User: The target is a heme-binding protein from an Actinomycetota bacterium, possibly just one domain of it.

Target: MTEKQPYIVLKRYPDMELRDYPAGMQIETEVNGDFINAGSVGFRPLVNFISGNNKARQAIAMTAPVIQESVTTSRHKVRFVMPEGMDPSSTPAPADSRVVAIEVPAHLAAARKFGGSWNKEKFEKEGATLLEEVAKAGLVPQGNLYWSRFDPPWKPGFLKHNEVLIRVKKAGSKSGS

Starting minibinder: MSAARREFFRLVRRYLRLARRRGHENFERARNTYNRGAGAYQQAAPNPSDDDLEFASSFLRKAVALLE

How does this design sit?

Advisor: The 68-residue helical binder has no reliably placed pose on the target. All structures here are predicted, and every binding verdict is computed from them rather than measured.

User: Does D52N, in the binder's third helix, improve predicted affinity?

Advisor: No, predicted affinity is about equal. Removing the charge leaves the pose uncertain. The starting design remains the template, the best design so far, on which each candidate is built.

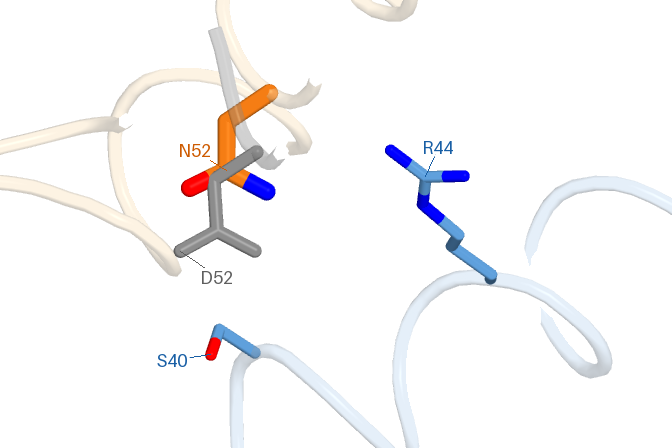
D52N near target S40 and R44, with the old side chain gray, the new one orange and target residues blue. Each close-up shows one of several predicted models, with close polar atoms joined by dashes; the text goes by what most predictions agree on, which may be fewer bonds.

User: Does A38S, in the second helix, leave predicted affinity intact?

Advisor: Yes, it is essentially intact. The serine rests against target P153, but that contact brings no clear advantage, and the template stays.

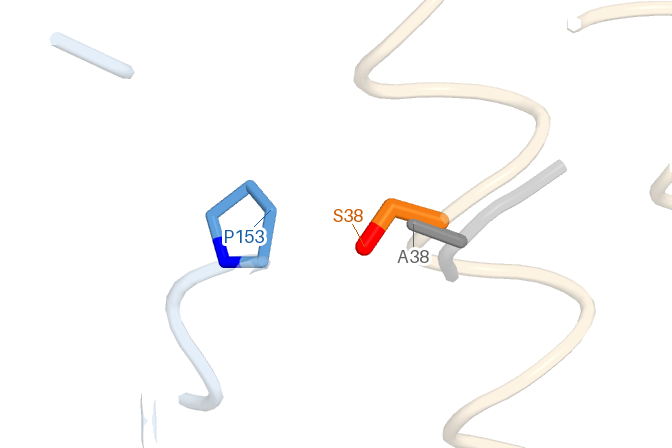
A38S beside target P153.

User: I'm tempted to drop G39D, also in the second helix. Would I miss a better binder?

Advisor: No, predicted binding declines. Aspartate adds bulk and charge, but neither design settles into a pose that could explain the result.

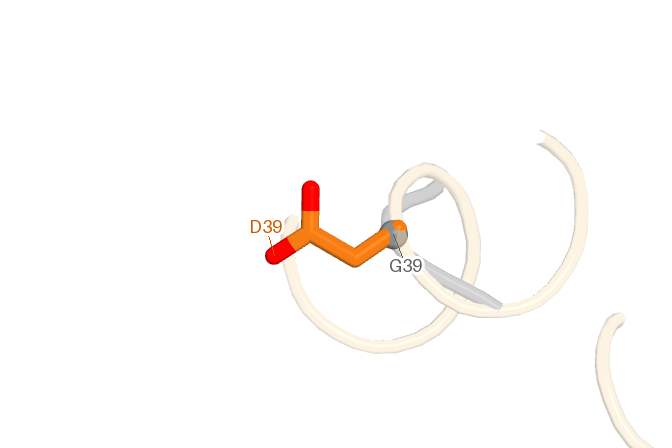
G39D, with the old binder laid onto the new pose.

User: Does F55Y, in the third helix, give better modelled affinity?

Advisor: No, modelled affinity is poorer. The ring gains a hydroxyl, but the placement stays too uncertain to show why that hurts.

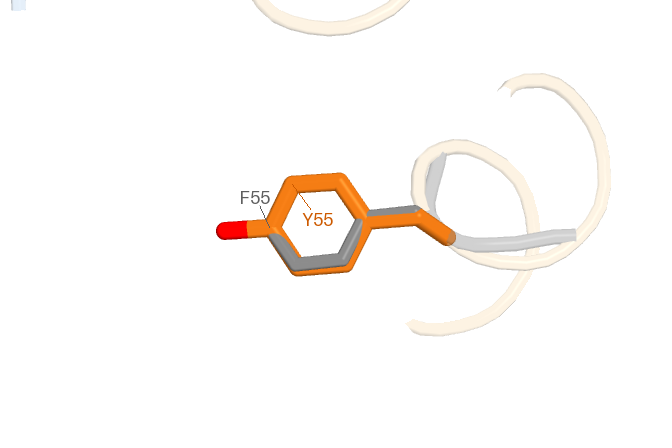
F55Y, with the old binder laid onto the new pose.

User: Does predicted affinity survive R36Y/Q42E, both in the second helix?

Advisor: It actually increases greatly, and this becomes the template. A defined pose appears. Binder Y36 packs against target V47, I50, S51 and M62 and hydrogen-bonds to the backbone of I50 and I60. Binder E42 forms a salt bridge with target K160, while its backbone hydrogen-bonds to R149. An aromatic ring on a largely hydrophobic patch and an acid beside basic residues both make sense, though neither substitution can take sole credit.

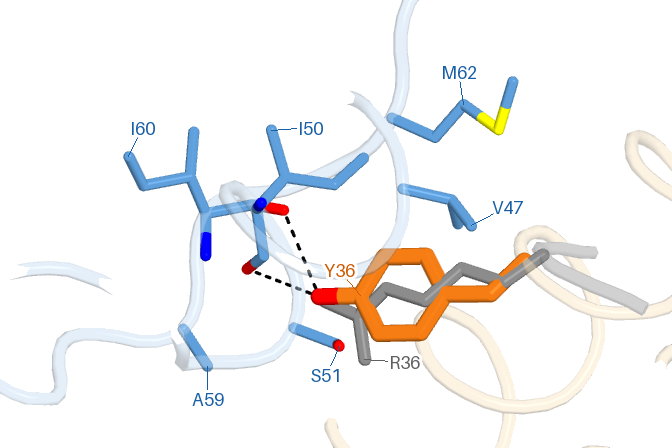
R36Y among target V47, I50, S51, A59, I60 and M62.

User: Would skipping Y36P/E42F mean missing a better binder?

Advisor: No, predicted binding falls sharply, and the defined pose is lost. Proline removes the ring and may distort the helix, while phenylalanine cannot form the salt bridge to target K160. Either could be responsible.

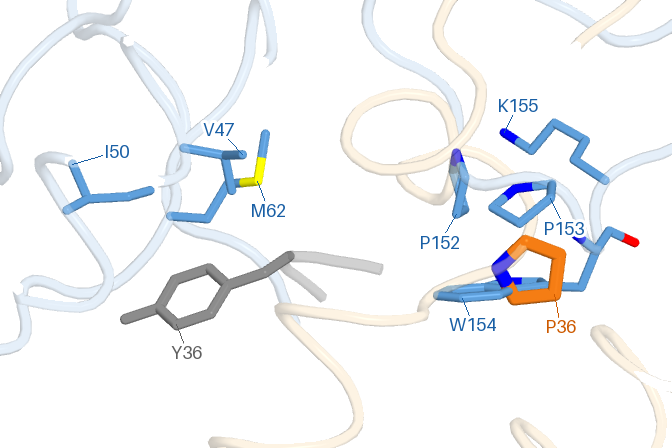
Y36P laid onto the earlier pose, near target V47, I50, M62 and W154.

User: Does Y34A, in the second helix, raise expected affinity?

Advisor: No, expected affinity is about equal, so the template stays. Position 34 loses its packing on target W154, but binder V12 and A38 now touch that tryptophan, perhaps compensating. The backbone of binder D51 also gains a hydrogen bond to target R44.

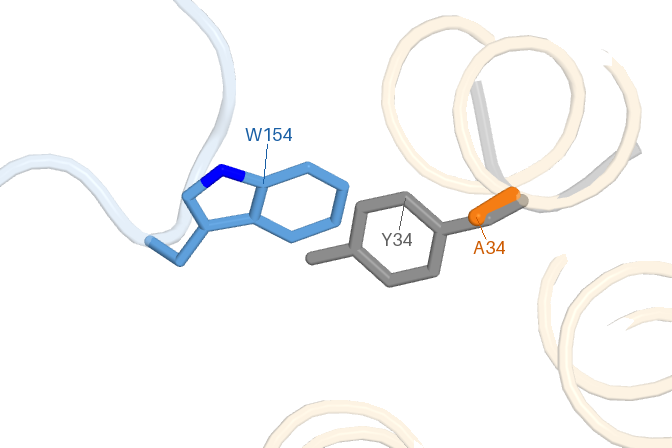
Y34A beside target W154.

User: Does Q43P, late in the second helix, preserve predicted affinity?

Advisor: No, predicted affinity drops. The glutamine packs on target S40, F43 and V66 and hydrogen-bonds to R149. Proline touches only target G39 and F43, so lost reach and hydrogen bonding are plausible causes.

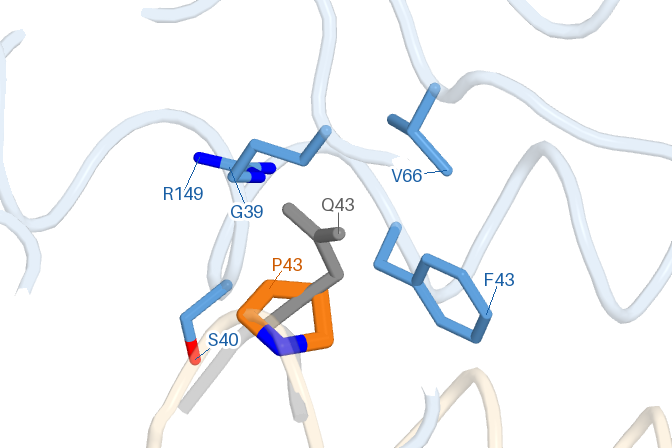
Q43P with target G39, S40, F43, V66 and R149.

User: Suppose I leave out F55L. Do I miss a better binder?

Advisor: Yes, keep it: it is predicted to bind better and becomes the template. Phenylalanine packs on target R44 and V47, leucine only on R44. Binder D51 and D52 lose their salt bridges to R44, although D51 gains a backbone hydrogen bond to it, and binder Q43 stops packing on target S40. These mostly lost contacts don't explain the improvement.

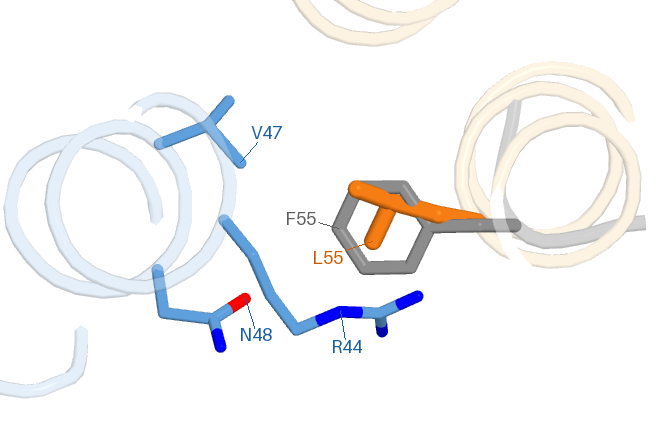
F55L near target R44, V47 and N48.

User: Does N35H, in the second helix, improve on the template's predicted affinity?

Advisor: No, the prediction is about equal. Asparagine only grazes target T2 and M62. Histidine packs against M62, but the closer contact seems to add little, and it isn't carried forward.

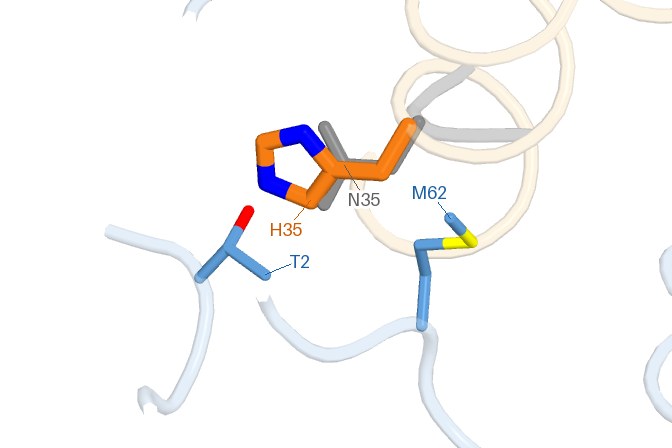
N35H beside target T2 and M62.

User: Does Y34L/G39I leave modelled affinity intact?

Advisor: No, modelled affinity drops steeply, and the pose becomes uncertain. In the template, binder Y34 lies on target W154 and binder G39 just brushes target F43. Since position 34 tolerates alanine, crowding by the branched isoleucine at 39 is the likelier cause, though this pair cannot prove it.

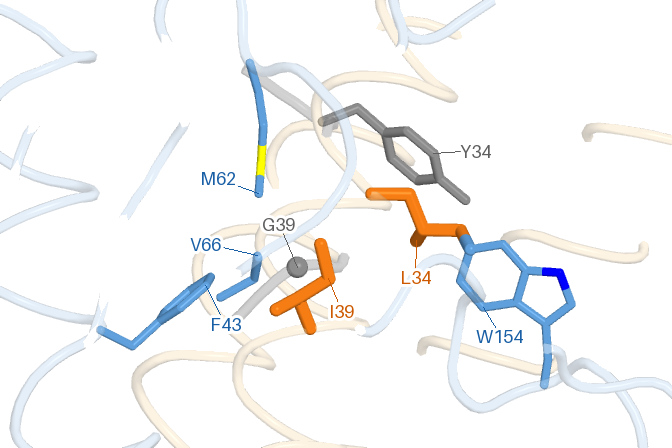
Y34L/G39I with target F43, M62, V66 and W154.

User: If I drop A45Q, in the loop after the second helix, do I lose a better binder?

Advisor: Yes, predicted binding improves, making this the template. Alanine and glutamine both make only glancing contact with target W118 and R149, so the contacts offer no explanation.

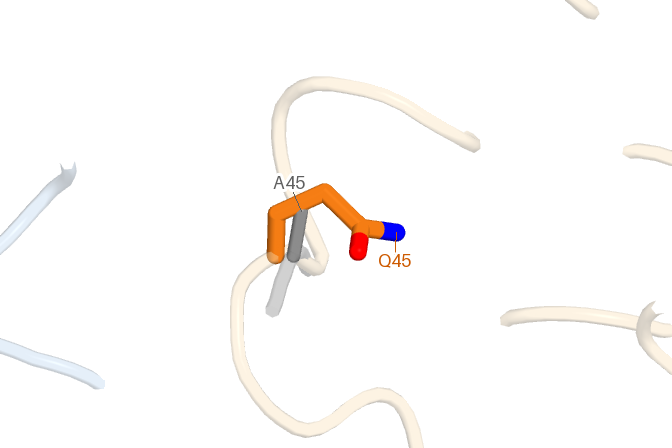
Close-up of A45Q on the binder.

User: Does Q43A give better predicted affinity?

Advisor: No, predicted affinity is far poorer. Alanine still touches target F43 but loses the packing on V66 and the hydrogen bond to R149. It favors helices, so this points to the glutamine side chain itself being important.

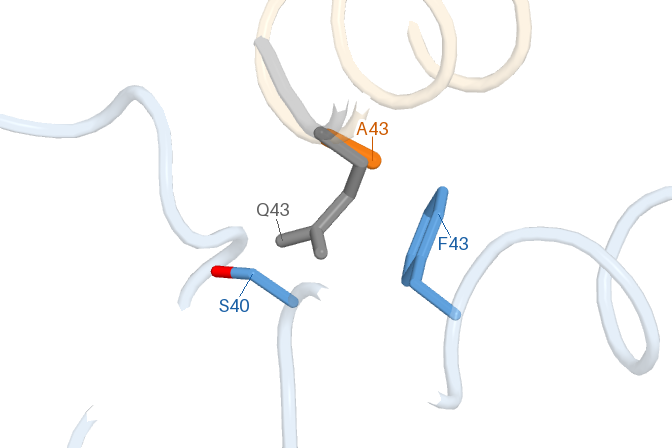
Q43A near target S40 and F43, with the old binder laid onto the new pose.

User: Does expected affinity hold with Y34K/Y36F?

Advisor: No, expected affinity drops. Binder K34 still packs on target W154, and F36 keeps the tyrosine's packing partners, but the hydrogen bonds to the backbone of target I50 and I60 disappear. New contacts from binder F8, V12 and P46, to target P153, W154 and I36 respectively, don't make up the difference. The missing hydroxyl is a reasonable suspect, although the lysine may contribute.

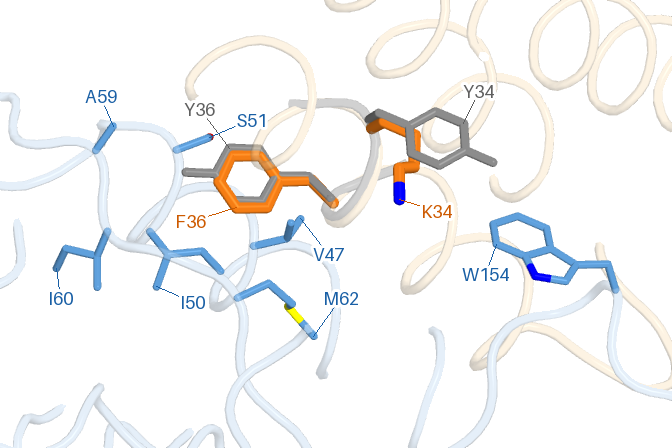
Y34K/Y36F with target V47, I50, S51, I60, M62 and W154.

User: I'm inclined to set Q43T aside. Would I miss a better binder?

Advisor: No, predicted binding declines. Threonine packs on target G39 and F43 and hydrogen-bonds to R149 through its backbone. Like proline and alanine, it appears too short to reach target V66 or reproduce glutamine's side-chain hydrogen bond.

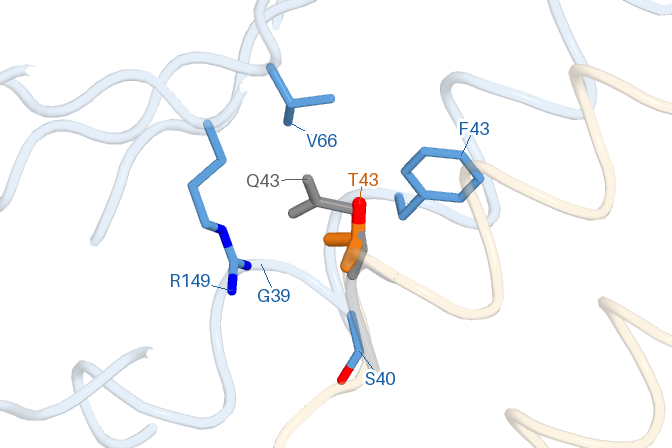
Q43T with target G39, S40, F43, V66 and R149.

User: Does E28R/T33E, early in the second helix, improve predicted affinity?

Advisor: Yes, predicted affinity is better, and this becomes the template. Neither position holds a steady target contact before or after. An effect on helix stability or charge distribution is possible, but the contacts cannot tell us.

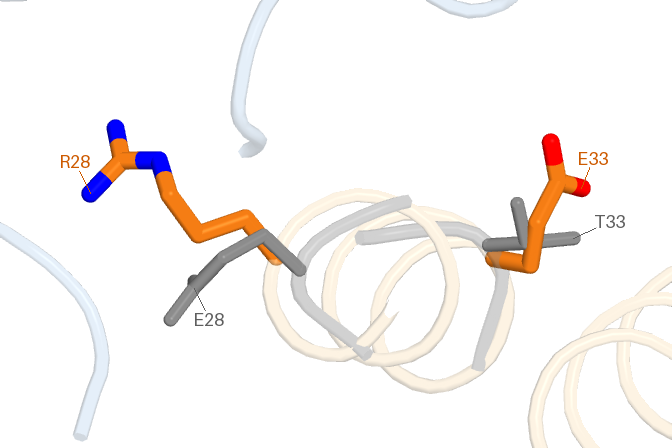
Close-up of E28R/T33E on the binder.

User: Which design is best overall?

Advisor: That last candidate, which carries E28R/T33E/R36Y/Q42E/A45Q/F55L. It has a confidently modelled interface and is predicted to bind far better than the start.

Final design: MSAARREFFRLVRRYLRLARRRGHENFRRARNEYNYGAGAYEQAQPNPSDDDLELASSFLRKAVALLE

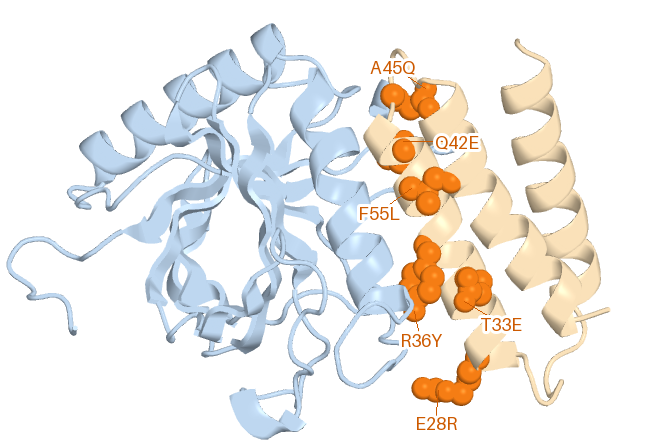
The final complex, with the target pale blue, the binder pale orange and side chains that differ from the start as orange spheres.

User: What does this target want from a binder?

Advisor: The predictions favor an interface carried by the binder's second helix. Position 36 suits tyrosine, with its ring on target V47, I50, S51 and M62 and its hydroxyl bonded to the backbone of I50 and I60. Position 42 suits glutamate, which in the final model forms salt bridges with target R149 and K160. Both preferences rest on paired substitutions. The most direct evidence is for glutamine at 43, which spans target F43 and V66 and hydrogen-bonds to R149.

Around these, binder Y34 and A38 cover target W154, binder Y41 meets target P153, and binder A40 meets target F43, though the ring at 34 seems dispensable. From the third helix, binder D51 and L55 engage target R44, and binder F59 lies on target V47 and S51.

The predictions favor leucine over an aromatic at 55, glutamine at 45 and the R28/E33 pair, for reasons the contacts leave open. They argue against shortening Q43, placing proline in the second helix and, more tentatively, enlarging G39 or removing the hydroxyl of Y36.